# Shaping a nanobody against a DinB-like protein

The target, a DinB-like domain-containing protein: MKKSNITKMPDYYDRYINLVEDIELLDAFDKSIEQIQQIDMEQLLLLGDRVYAPEKWTIKQIIQHITDTERVFTERTTRFARQDGVTPQGFDENLFAENAKVDHRTLESLLNEMKAVRLASRAMFEGFDDETIQNSGNNYNMEMSVLAMGYTMIGHQIHHFNIIKERYLPLLQG

The starting nanobody: QVQLQESGGGLVQAGGSLRLSCAASGSSISDKGMGWYRQAPGKQREFVAISYDDTERYAGSVKGRFTISRDNAKNTVYLQMNSLEPEDTAVYYCNVVGETYQYWGQGTQVTVSA

Backbone model:
């Protein structure tokens, strides 16, 4: 199944889905894992805890936010695939970022966790047949297919990596 | 935590205009989706408009009459409502649409008289 097989593009989440190439979902997962592995650690270590504006997350908080969001979204995706009819609860991403207490963790440790979670997600999607992957559920006022959830997780990573490139890395030149 | 405060509702005659405001505090809205919903008596809350990035979407019933906009410097989102009809009578709610959670305001009443 490709991105073009999404039958109803969700409002708001299309901002993430549209960042992903129209390739097979599992190939898109593989590319996302390569993206994690190819991060320029030297630049991120040099950047440290700098932020581009008040109250923005540090790089470590962004990395953990991607991982935390994926854990929540894969739980929701499981429910949509199983068609249990439950509307999931949200979570407060700012509270999660603050309470993740990532300052004591290395950037490498956070990226290793992110990769491990992405590999688990890939395994879950690999197990879905064509009917199941088109099942949909209520992602809190937004109907989303299992297929759309998969591309959303990948696009969410791309979105945040683009923010790092466009907003954070320029701080090294100042 | 984001807190939302709607204002600008009121009584208006059919064909008239109103501008609703939604002031946000506790977090910046500049990188978030912002939406308007409404609930008429005895009906379910329904979508009106959403703004995220450079994109705006509208419910078919309000397209061409309503305009969502935002002022990131004031941390505020607006709904300009023109050519109002009695069917637009409802409590209007703004919300933040995020990937993980939605925050709602308390609502502001709009009443359109024939």
């Amino acid at each position: 199944m490709k991105k073009s097989n999404i039958t109803k593009m969700p409002d708001y989440y299309d901002r993430y889905i549209n960042l992903v190439e129209d390739i097979e979902l599992l190939d898109a997962f593989d590319k996302s894992i390569e993206q994690i592995q190819q991060i320029d650690m030297e630049q991120l270590l040099l950047l440290g805890d700098r932020v581009y504006a008040p109250e923005k997350w540090t790089i470590k908080q962004i990395i953990q936010h991607i991982t935390d969001t994926e854990r929540v979204f894969t739980e929701r995706t499981t429910r949509f695939a199983r068609q249990d009819g439950v509307t999931p609860q949200g979570f407060d991403e700012n509270l999660f970022a603050e309470n993740a207490k990532v300052d004591h963790r290395t950037l490498e440790s956070l990226l290793n966790e992110m990769k491990a979670v992405r590999l688990a997600s890939r395994a879950m999607f690999e197990g879905f047949d064509d009917e199941t992957i088109q099942n949909s559920g209520n992602n809190y006022n937004m109907e989303m297919s299992v297929l759309a959830m998969g591309y959303t997780m990948i696009g969410h990573q791309i979105h945040h990596f683009n923010i790092i490139k466009e907003r954070y890395l320029p701080l090294l030149q100042g | 935590q984001v807190q939302l405060q709607e204002s600008g509702g009121g009584l208006v005659q059919a064909g008239g205009s109103l501008r609703l405001s939604c002031a946000a505090s506790g977090s910046s809205i500049s990188d978030k989706g912002m939406g308007w919903y409404r609930q008429a008596p005895g009906k379910q809350r329904e979508f009106v408009a959403i703004s995220y990035d450079d994109t705006e979407r509208y419910a078919g019933s309000v397209k061409g009459r309503f305009t969502i906009s935002r002022d990131n410097a004031k941390n505020t989102v607006y709904l300009q409502m023109n050519s109002l009809e009695p069917e637009d009578t409802a409590v209007y709610y703004c919300n933040v649409v995020g990937e993980t959670y939605q925050y709602w305001g308390q609502g502001t009443q709009v009443t359109v008289s024939a």

The target site combines helical residues, including Tyr13 to Tyr16, Thr69, Phe73, Arg76, Glu93 and His156, with loop residues such as Asp11, Tyr12, Phe91 and Tyr140. Numbering runs sequentially along each chain, without an antibody scheme.

Every structure and binding effect described here is computed, not measured. Each mutant is made from, and compared with, the parent, meaning the best design so far. Replacements are always in the binder.

## 1. Mutant Asp31Thr, Tyr101His

Q: Asp31 in CDR1 forms a salt bridge with target Lys56, and Tyr101 in CDR3 lies against target Gly90 and Phe91. Is Asp31Thr with Tyr101His a predicted gain, loss or neutral change for binding?

A: A large predicted loss, with no reliable pose. Removing a charge and shrinking a ring could each contribute, so the starting design remains the parent.

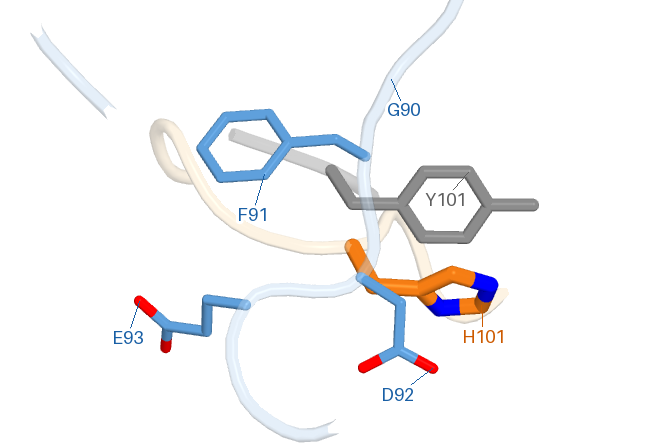
Tyr101His beside target Gly90, Phe91, Asp92 and Glu93, with the old side chain gray, the new one orange and target residues blue. Dashes in these pictures mark polar contacts in a single prediction; the text follows the consensus of the predictions, so the two can differ.

## 2. Mutant Lys32Ile, Tyr103Phe

Q: Lys32 in CDR1 pairs with target Glu93, and Tyr103 in CDR3 hydrogen-bonds to target Asp92. What happens to predicted binding with Lys32Ile and Tyr103Phe?

A: It probably deteriorates. Neither new residue keeps a stable contact, likely because nonpolar side chains offer these acids neither a charge nor a hydrogen bond. The parent stays.

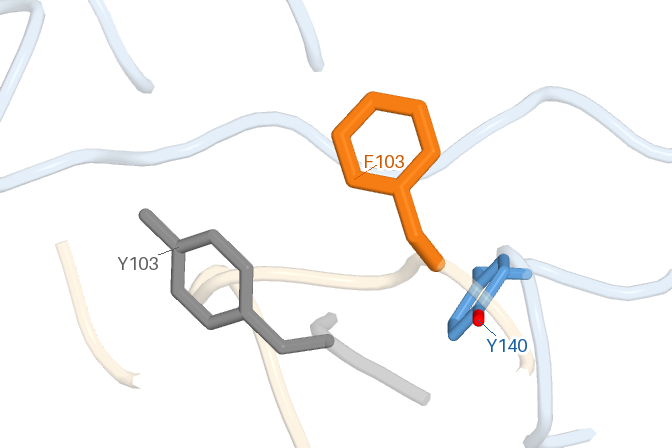
Tyr103Phe near target Tyr140, with the old binder overlaid on the new pose.

## 3. Mutant Gly33Ala, Thr100Val

Q: Gly33 in CDR1 grazes target Tyr12. Thr100 in CDR3 rests on target Phe91 and makes backbone hydrogen bonds with it and Arg76. Are Gly33Ala and Thr100Val expected to increase affinity?

A: No; a large decrease is expected, and the binder finds no convincing placement. Valine is about the size of threonine, so crowding at position 33 is plausible but unproven. Neither replacement is kept.

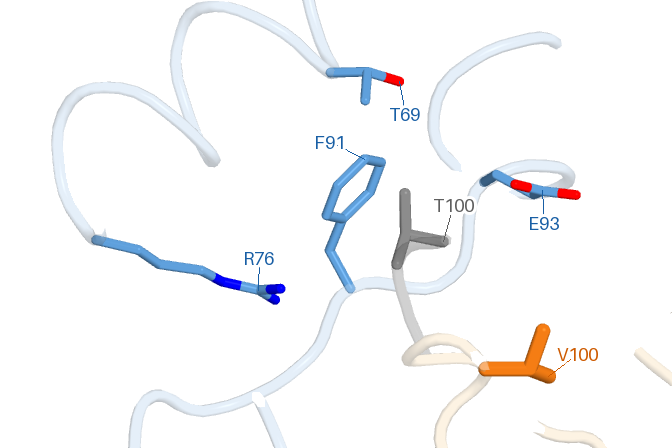
Thr100Val among target Thr69, Arg76, Phe91 and Glu93, with the mutant overlaid on the parent's pose.

## 4. Mutant Ile50Leu, Tyr52Arg

Q: In CDR2, Ile50 brushes target Tyr12, while Tyr52 lies against target Asp11, Tyr12 and Asp14, hydrogen-bonding to Asp14 and the Tyr12 backbone. Do Ile50Leu and Tyr52Arg undermine the parent's predicted binding?

A: Yes, severely, and no dependable pose emerges. Arginine suits nearby acids in principle, but may be unable to reproduce the ring's fit. The parent stands.

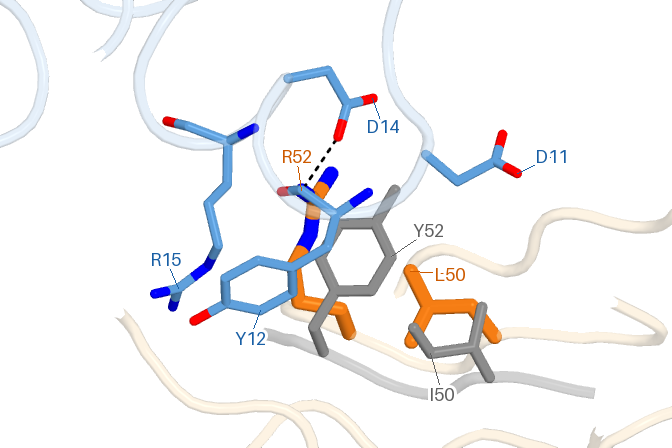
Tyr52Arg and Ile50Leu with target Asp11, Tyr12, Asp14 and Arg15.

## 5. Mutant Val97Ile, Thr100Ile

Q: In CDR3, Val97 touches target Tyr12, and Thr100 engages target Arg76 and Phe91. Is Val97Ile with Thr100Ile a predicted improvement over the parent?

A: No, it is on par. Ile97 still meets Tyr12. Ile100 contacts target Thr69, Phe73 and Phe91 but lacks the backbone hydrogen bonds, so added packing may offset lost bonding. The parent is unchanged.

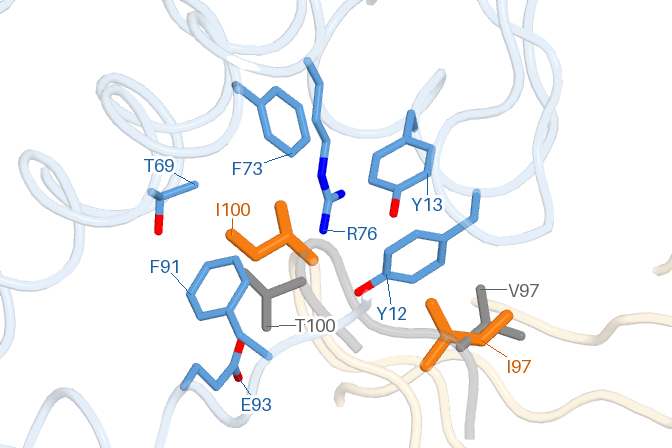
Thr100Ile and Val97Ile with target Tyr12, Thr69, Phe73, Arg76 and Phe91.

## 6. Mutant Gly33Thr, Tyr52Phe

Q: Gly33 just reaches target Tyr12, and Tyr52 packs and hydrogen-bonds along the target's Asp11 to Asp14 stretch. Do Gly33Thr and Tyr52Phe amount to a predicted gain, loss or neutral change?

A: A large predicted loss, leaving the pose uncertain. Added bulk at 33, the missing hydroxyl at 52, or both could be responsible. The pair is discarded.

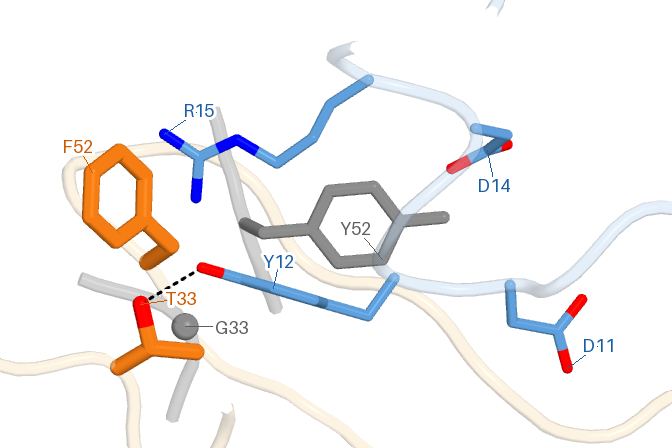
Tyr52Phe and Gly33Thr beside target Asp11, Tyr12, Asp14 and Arg15.

## 7. Mutant Tyr52Lys, Thr100Gly

Q: Tyr52 holds target Asp11, Tyr12 and Asp14, while Thr100 holds target Arg76 and Phe91. How does modelled binding respond to Tyr52Lys with Thr100Gly?

A: It probably deteriorates sharply, and no credible pose remains. Lysine gives up the ring, and glycine removes packing and may loosen CDR3, so both anchors could suffer. The parent stays.

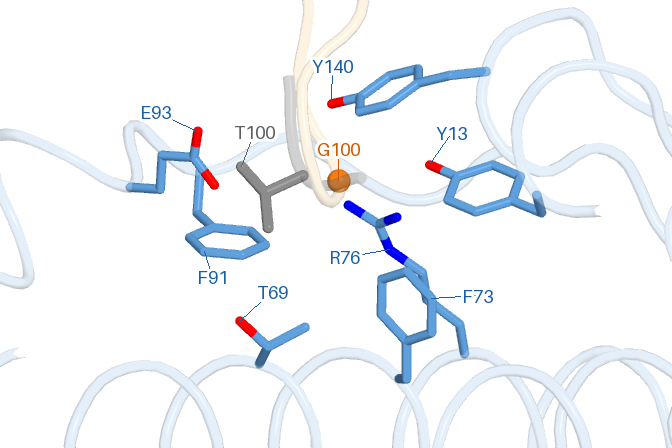
Thr100Gly amid target Thr69, Phe73, Arg76, Phe91 and Glu93.

## 8. Mutant Asp53Gly

Q: Asp53 in CDR2 forms a salt bridge with target Arg15. Is Asp53Gly expected to raise affinity?

A: No; a large decrease is expected, without a trustworthy pose. Glycine cannot pair with arginine, and its flexibility may also unsettle the neighboring Tyr52. Asp53 is retained.

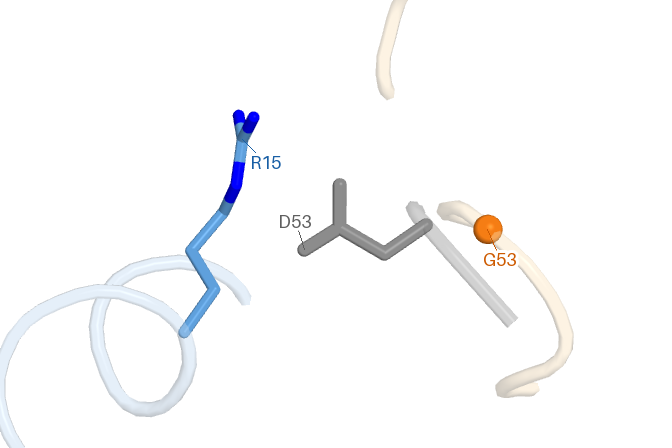
Asp53Gly opposite target Arg15.

## 9. Mutant Ser30Glu, Val97Ile

Q: Ser30 in CDR1 has no lasting target contact, and Val97 rests on target Tyr12. Do Ser30Glu and Val97Ile undermine the parent's predicted binding?

A: No, they build on it, and this mutant becomes the parent. Glu30 makes no stable contact either, and Ile97 keeps the same partner. The contacts do not explain the gain or show which replacement supplies it.

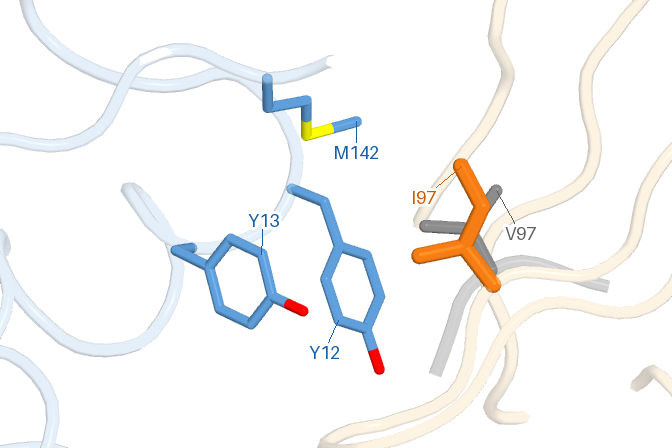
Val97Ile beside target Tyr12, Tyr13 and Met142.

## 10. Mutant Asp53Ser

Q: Asp53 pairs its negative charge with target Arg15. Is Asp53Ser predicted to improve on the new parent?

A: No, it is a predicted step backward. Ser53 only skims Arg15, and a hydrogen bond gained between binder Tyr103 and target Asp92 does not compensate. With glycine also faring poorly, the charge itself seems to matter. Asp53 stays.

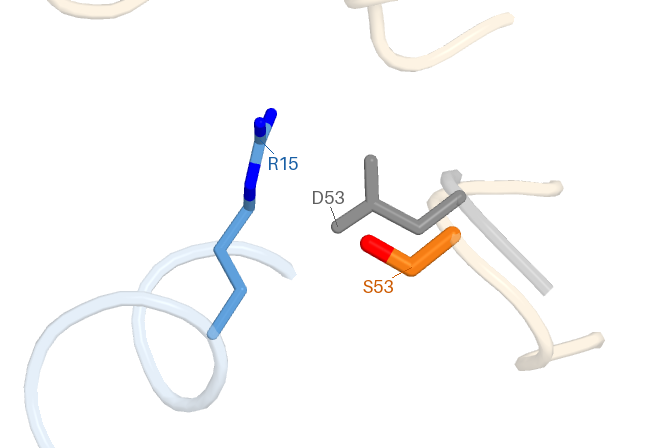
Asp53Ser facing target Arg15.

## 11. Mutant Tyr52Phe

Q: Besides packing, Tyr52 hydrogen-bonds to target Asp14 and the Tyr12 backbone. Is Tyr52Phe alone a predicted gain, loss or neutral change?

A: A large predicted loss, with no reliable placement. Only the hydroxyl is removed, which suggests that a ring needs this polar tip to sit against the acidic stretch. Tyr52 is retained.

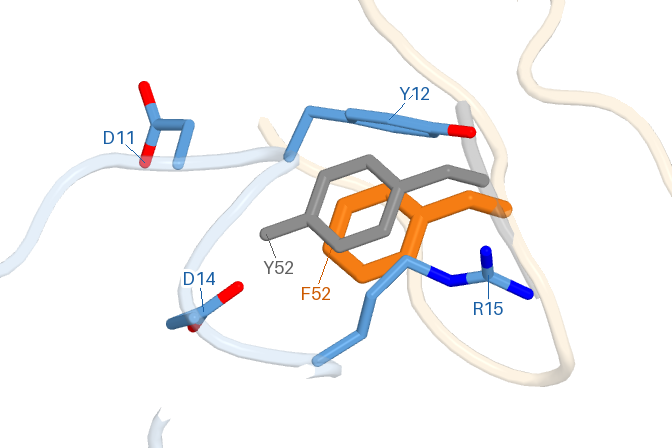
Tyr52Phe against target Asp11, Tyr12, Asp14 and Arg15.

## 12. Mutant Gly98Arg, Gln102Asn

Q: In CDR3, Gly98 lightly touches target Tyr12 and Tyr13, and Gln102 lies on target Tyr140 and hydrogen-bonds to its backbone. What happens to predicted binding with Gly98Arg and Gln102Asn?

A: It probably deteriorates, and the pose shifts. Arg98 grazes target Asn94, while the shorter Asn102 keeps the packing without the hydrogen bond. Binder Glu99 gains target Arg76 and Phe91 but loses its bonds to Tyr13 and Tyr16, and binder Tyr52 slips off target Asp11. Arginine's bulk may displace the loop. The parent stands.

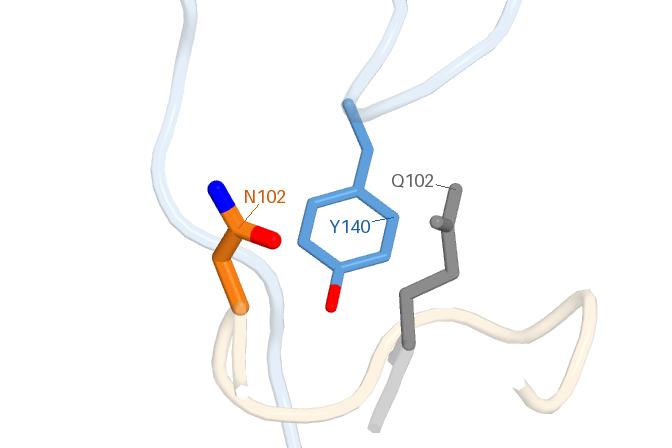
Gln102Asn beside target Tyr140, with the old binder overlaid on the new pose.

## 13. Mutant Arg57Leu, Gly98Gln

Q: Arg57 in CDR2 forms salt bridges with target Asp11 and Asp14, and Gly98 brushes target Tyr12 and Tyr13. Are Arg57Leu and Gly98Gln expected to increase affinity?

A: No; a decrease is expected. Leu57 merely rests against Asp11. Gln98 touches and hydrogen-bonds to target Glu93, and binder Tyr101 reaches target Tyr140, but these additions may not repay the lost charge pairing. Neither replacement is kept.

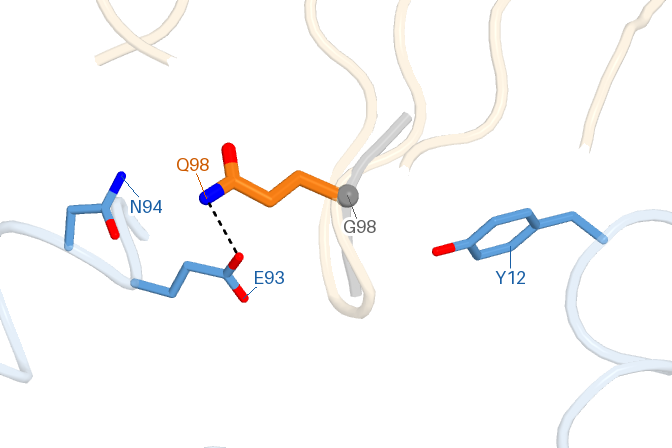
Gly98Gln near target Tyr12, Glu93 and Asn94.

## 14. Mutant Asp31Asn, Gly33Pro

Q: In this parent, Asp31 only skims target Tyr12, Arg15 and Lys56, and Gly33 grazes Tyr12. Do Asp31Asn and Gly33Pro undermine predicted binding?

A: Yes, severely, and the pose is unresolved. Such light contacts explain little, though proline may distort a CDR1 backbone that needs glycine. The parent stays.

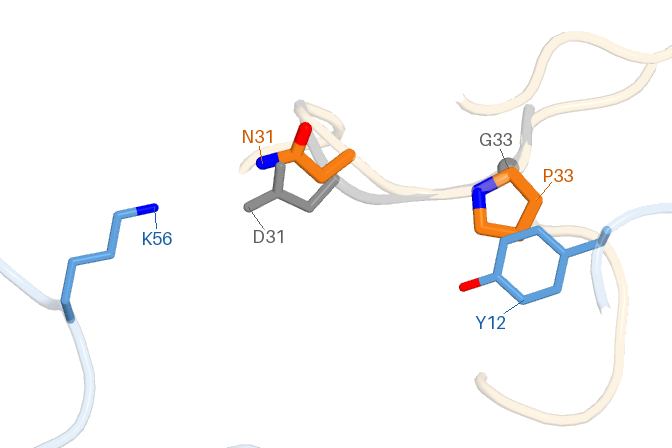
Asp31Asn and Gly33Pro near target Tyr12 and Lys56, with the mutant overlaid on the parent's pose.

## 15. Mutant Glu99Tyr

Q: Glu99 in CDR3 hydrogen-bonds to target Tyr16, His65, His156 and His160, and through its backbone to Tyr13. It also packs against Tyr16 and His156, close to the like charge of target Glu93. Is Glu99Tyr a predicted improvement?

A: Yes, a predicted improvement, and it becomes the parent. Tyr99 keeps the backbone bond and nestles among target Tyr13, Tyr16, Thr69, Phe73, Thr152 and His156. Filling this aromatic pocket and removing the repulsion apparently outweigh the lost side-chain hydrogen bonds.

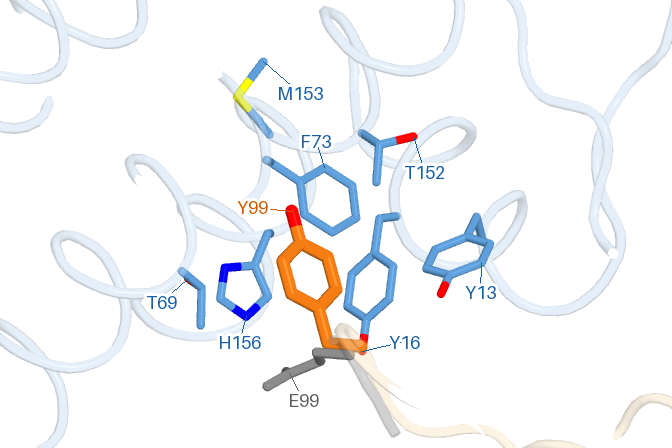
Glu99Tyr among target Tyr13, Tyr16, Thr69, Phe73, Thr152 and His156.

## 16. Mutant Thr100Ile, Tyr101Ser

Q: Thr100 now lies against target Thr69, Phe73 and Phe91, hydrogen-bonding to Arg76 and the Phe91 backbone. Tyr101 rests on target Glu93. Do Thr100Ile and Tyr101Ser give a predicted gain, loss or neutral change?

A: A predicted gain, and both pass into the parent. Ile100 extends the packing to target Val72 and Glu93, with backbone bonds to Arg76, Phe91 and Glu93. Ser101 and the Tyr99 backbone also hydrogen-bond to Glu93, though binder Gln1 loses its bond to target Asp92. Isoleucine plausibly suits the nonpolar patch and serine the acid, but Thr100Ile appeared in a neutral pair earlier, so neither earns sole credit.

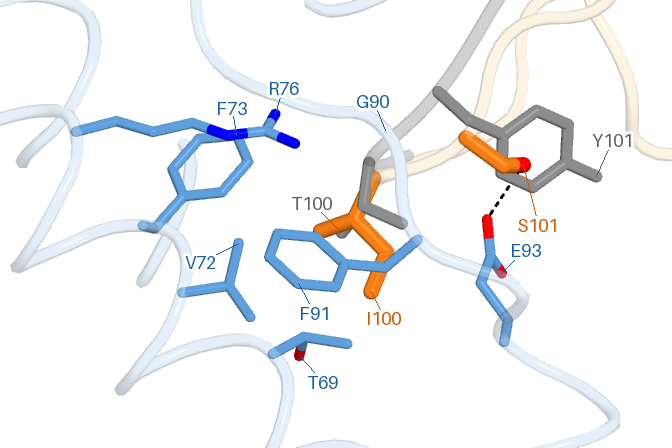
Thr100Ile and Tyr101Ser with target Thr69, Val72, Phe73, Arg76, Phe91 and Glu93.

## 17. Mutant Tyr99Asp, Ser101Arg

Q: Tyr99 fills the target pocket around Tyr13, Tyr16 and Phe73, and Ser101 hydrogen-bonds to target Glu93. How does modelled binding respond to Tyr99Asp with Ser101Arg?

A: It probably deteriorates sharply. Asp99 hydrogen-bonds to target Tyr12, Tyr16, His65 and His156, but loses most of the packing and puts a negative charge near Glu93 again. Arg101 lies on target Gly90, Phe91 and Tyr140 instead of pairing with Glu93. Binder Asp31 and Gly98 lose backbone bonds, while Tyr52 and Tyr103 gain contacts. The underfilled pocket is a likely contributor, and the parent stands.

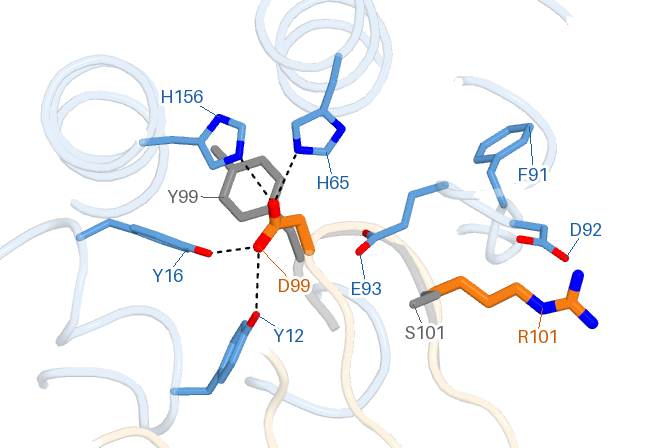
Tyr99Asp and Ser101Arg with target Tyr16, His65, Phe91, Glu93 and His156.

## 18. Mutant Ile50His, Tyr52Lys

Q: Ile50 brushes target Asp11, and Tyr52 retains its packing and hydrogen bonds along target Asp11, Tyr12 and Asp14. Are Ile50His and Tyr52Lys expected to raise affinity?

A: No; a large decrease is expected. Both new residues touch Tyr12, and Lys52 forms salt bridges with Asp11 and Asp14, but binder Gly98 and Ser101 lose hydrogen bonds to target Tyr13 and Glu93. Matching charge seems a poor substitute for tyrosine's fit, although His50 may share the blame. Neither is kept.

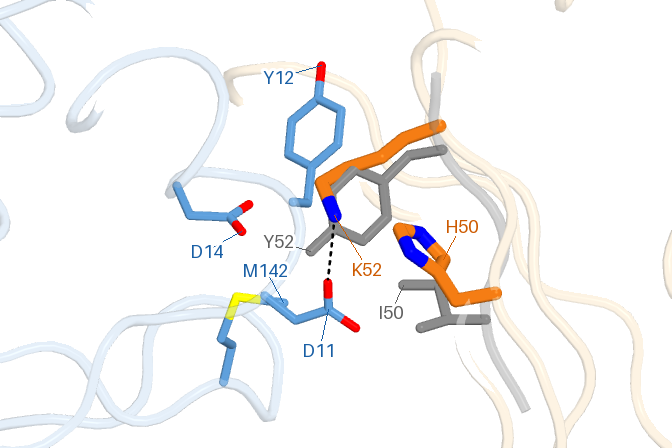
Tyr52Lys and Ile50His with target Asp11, Tyr12, Asp14 and Met142.

## The final design

The best design is mutant 16, carrying Ser30Glu, Val97Ile, Glu99Tyr, Thr100Ile and Tyr101Ser. It is predicted to bind far better than the start, with a confidently modelled interface.

Its sequence: QVQLQESGGGLVQAGGSLRLSCAASGSSIEDKGMGWYRQAPGKQREFVAISYDDTERYAGSVKGRFTISRDNAKNTVYLQMNSLEPEDTAVYYCNVIGYISQYWGQGTQVTVSA

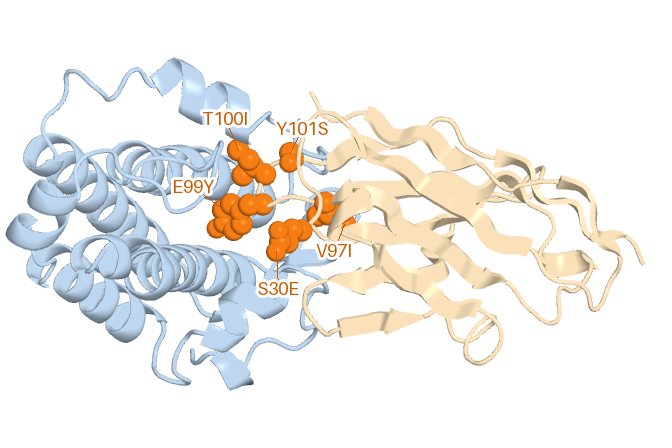
The final complex, with the target pale blue, the binder pale orange and side chains that differ from the start as orange spheres.

## What this target wants from a binder

In CDR2, the predictions favor Tyr52, with both ring and hydroxyl, against target Asp11, Tyr12 and Asp14. Around it they favor complementary charges: Asp53 for target Arg15 and, less certainly, Arg57 for target Asp11 and Asp14.

In CDR3, they favor an aromatic residue at 99, filling the target pocket lined by Tyr13, Tyr16, Phe73 and His156. Ile100 on target Val72, Phe73 and Phe91 is favored together with a small polar Ser101 facing target Glu93. Ile97 on target Tyr12 is favored together with Glu30, for reasons that remain unclear.

The predictions argue against replacing Tyr52, neutralizing Asp53 or placing an acid at 99. Binder Gly33 and Gly98 also seem best left small, although each was only changed alongside another residue.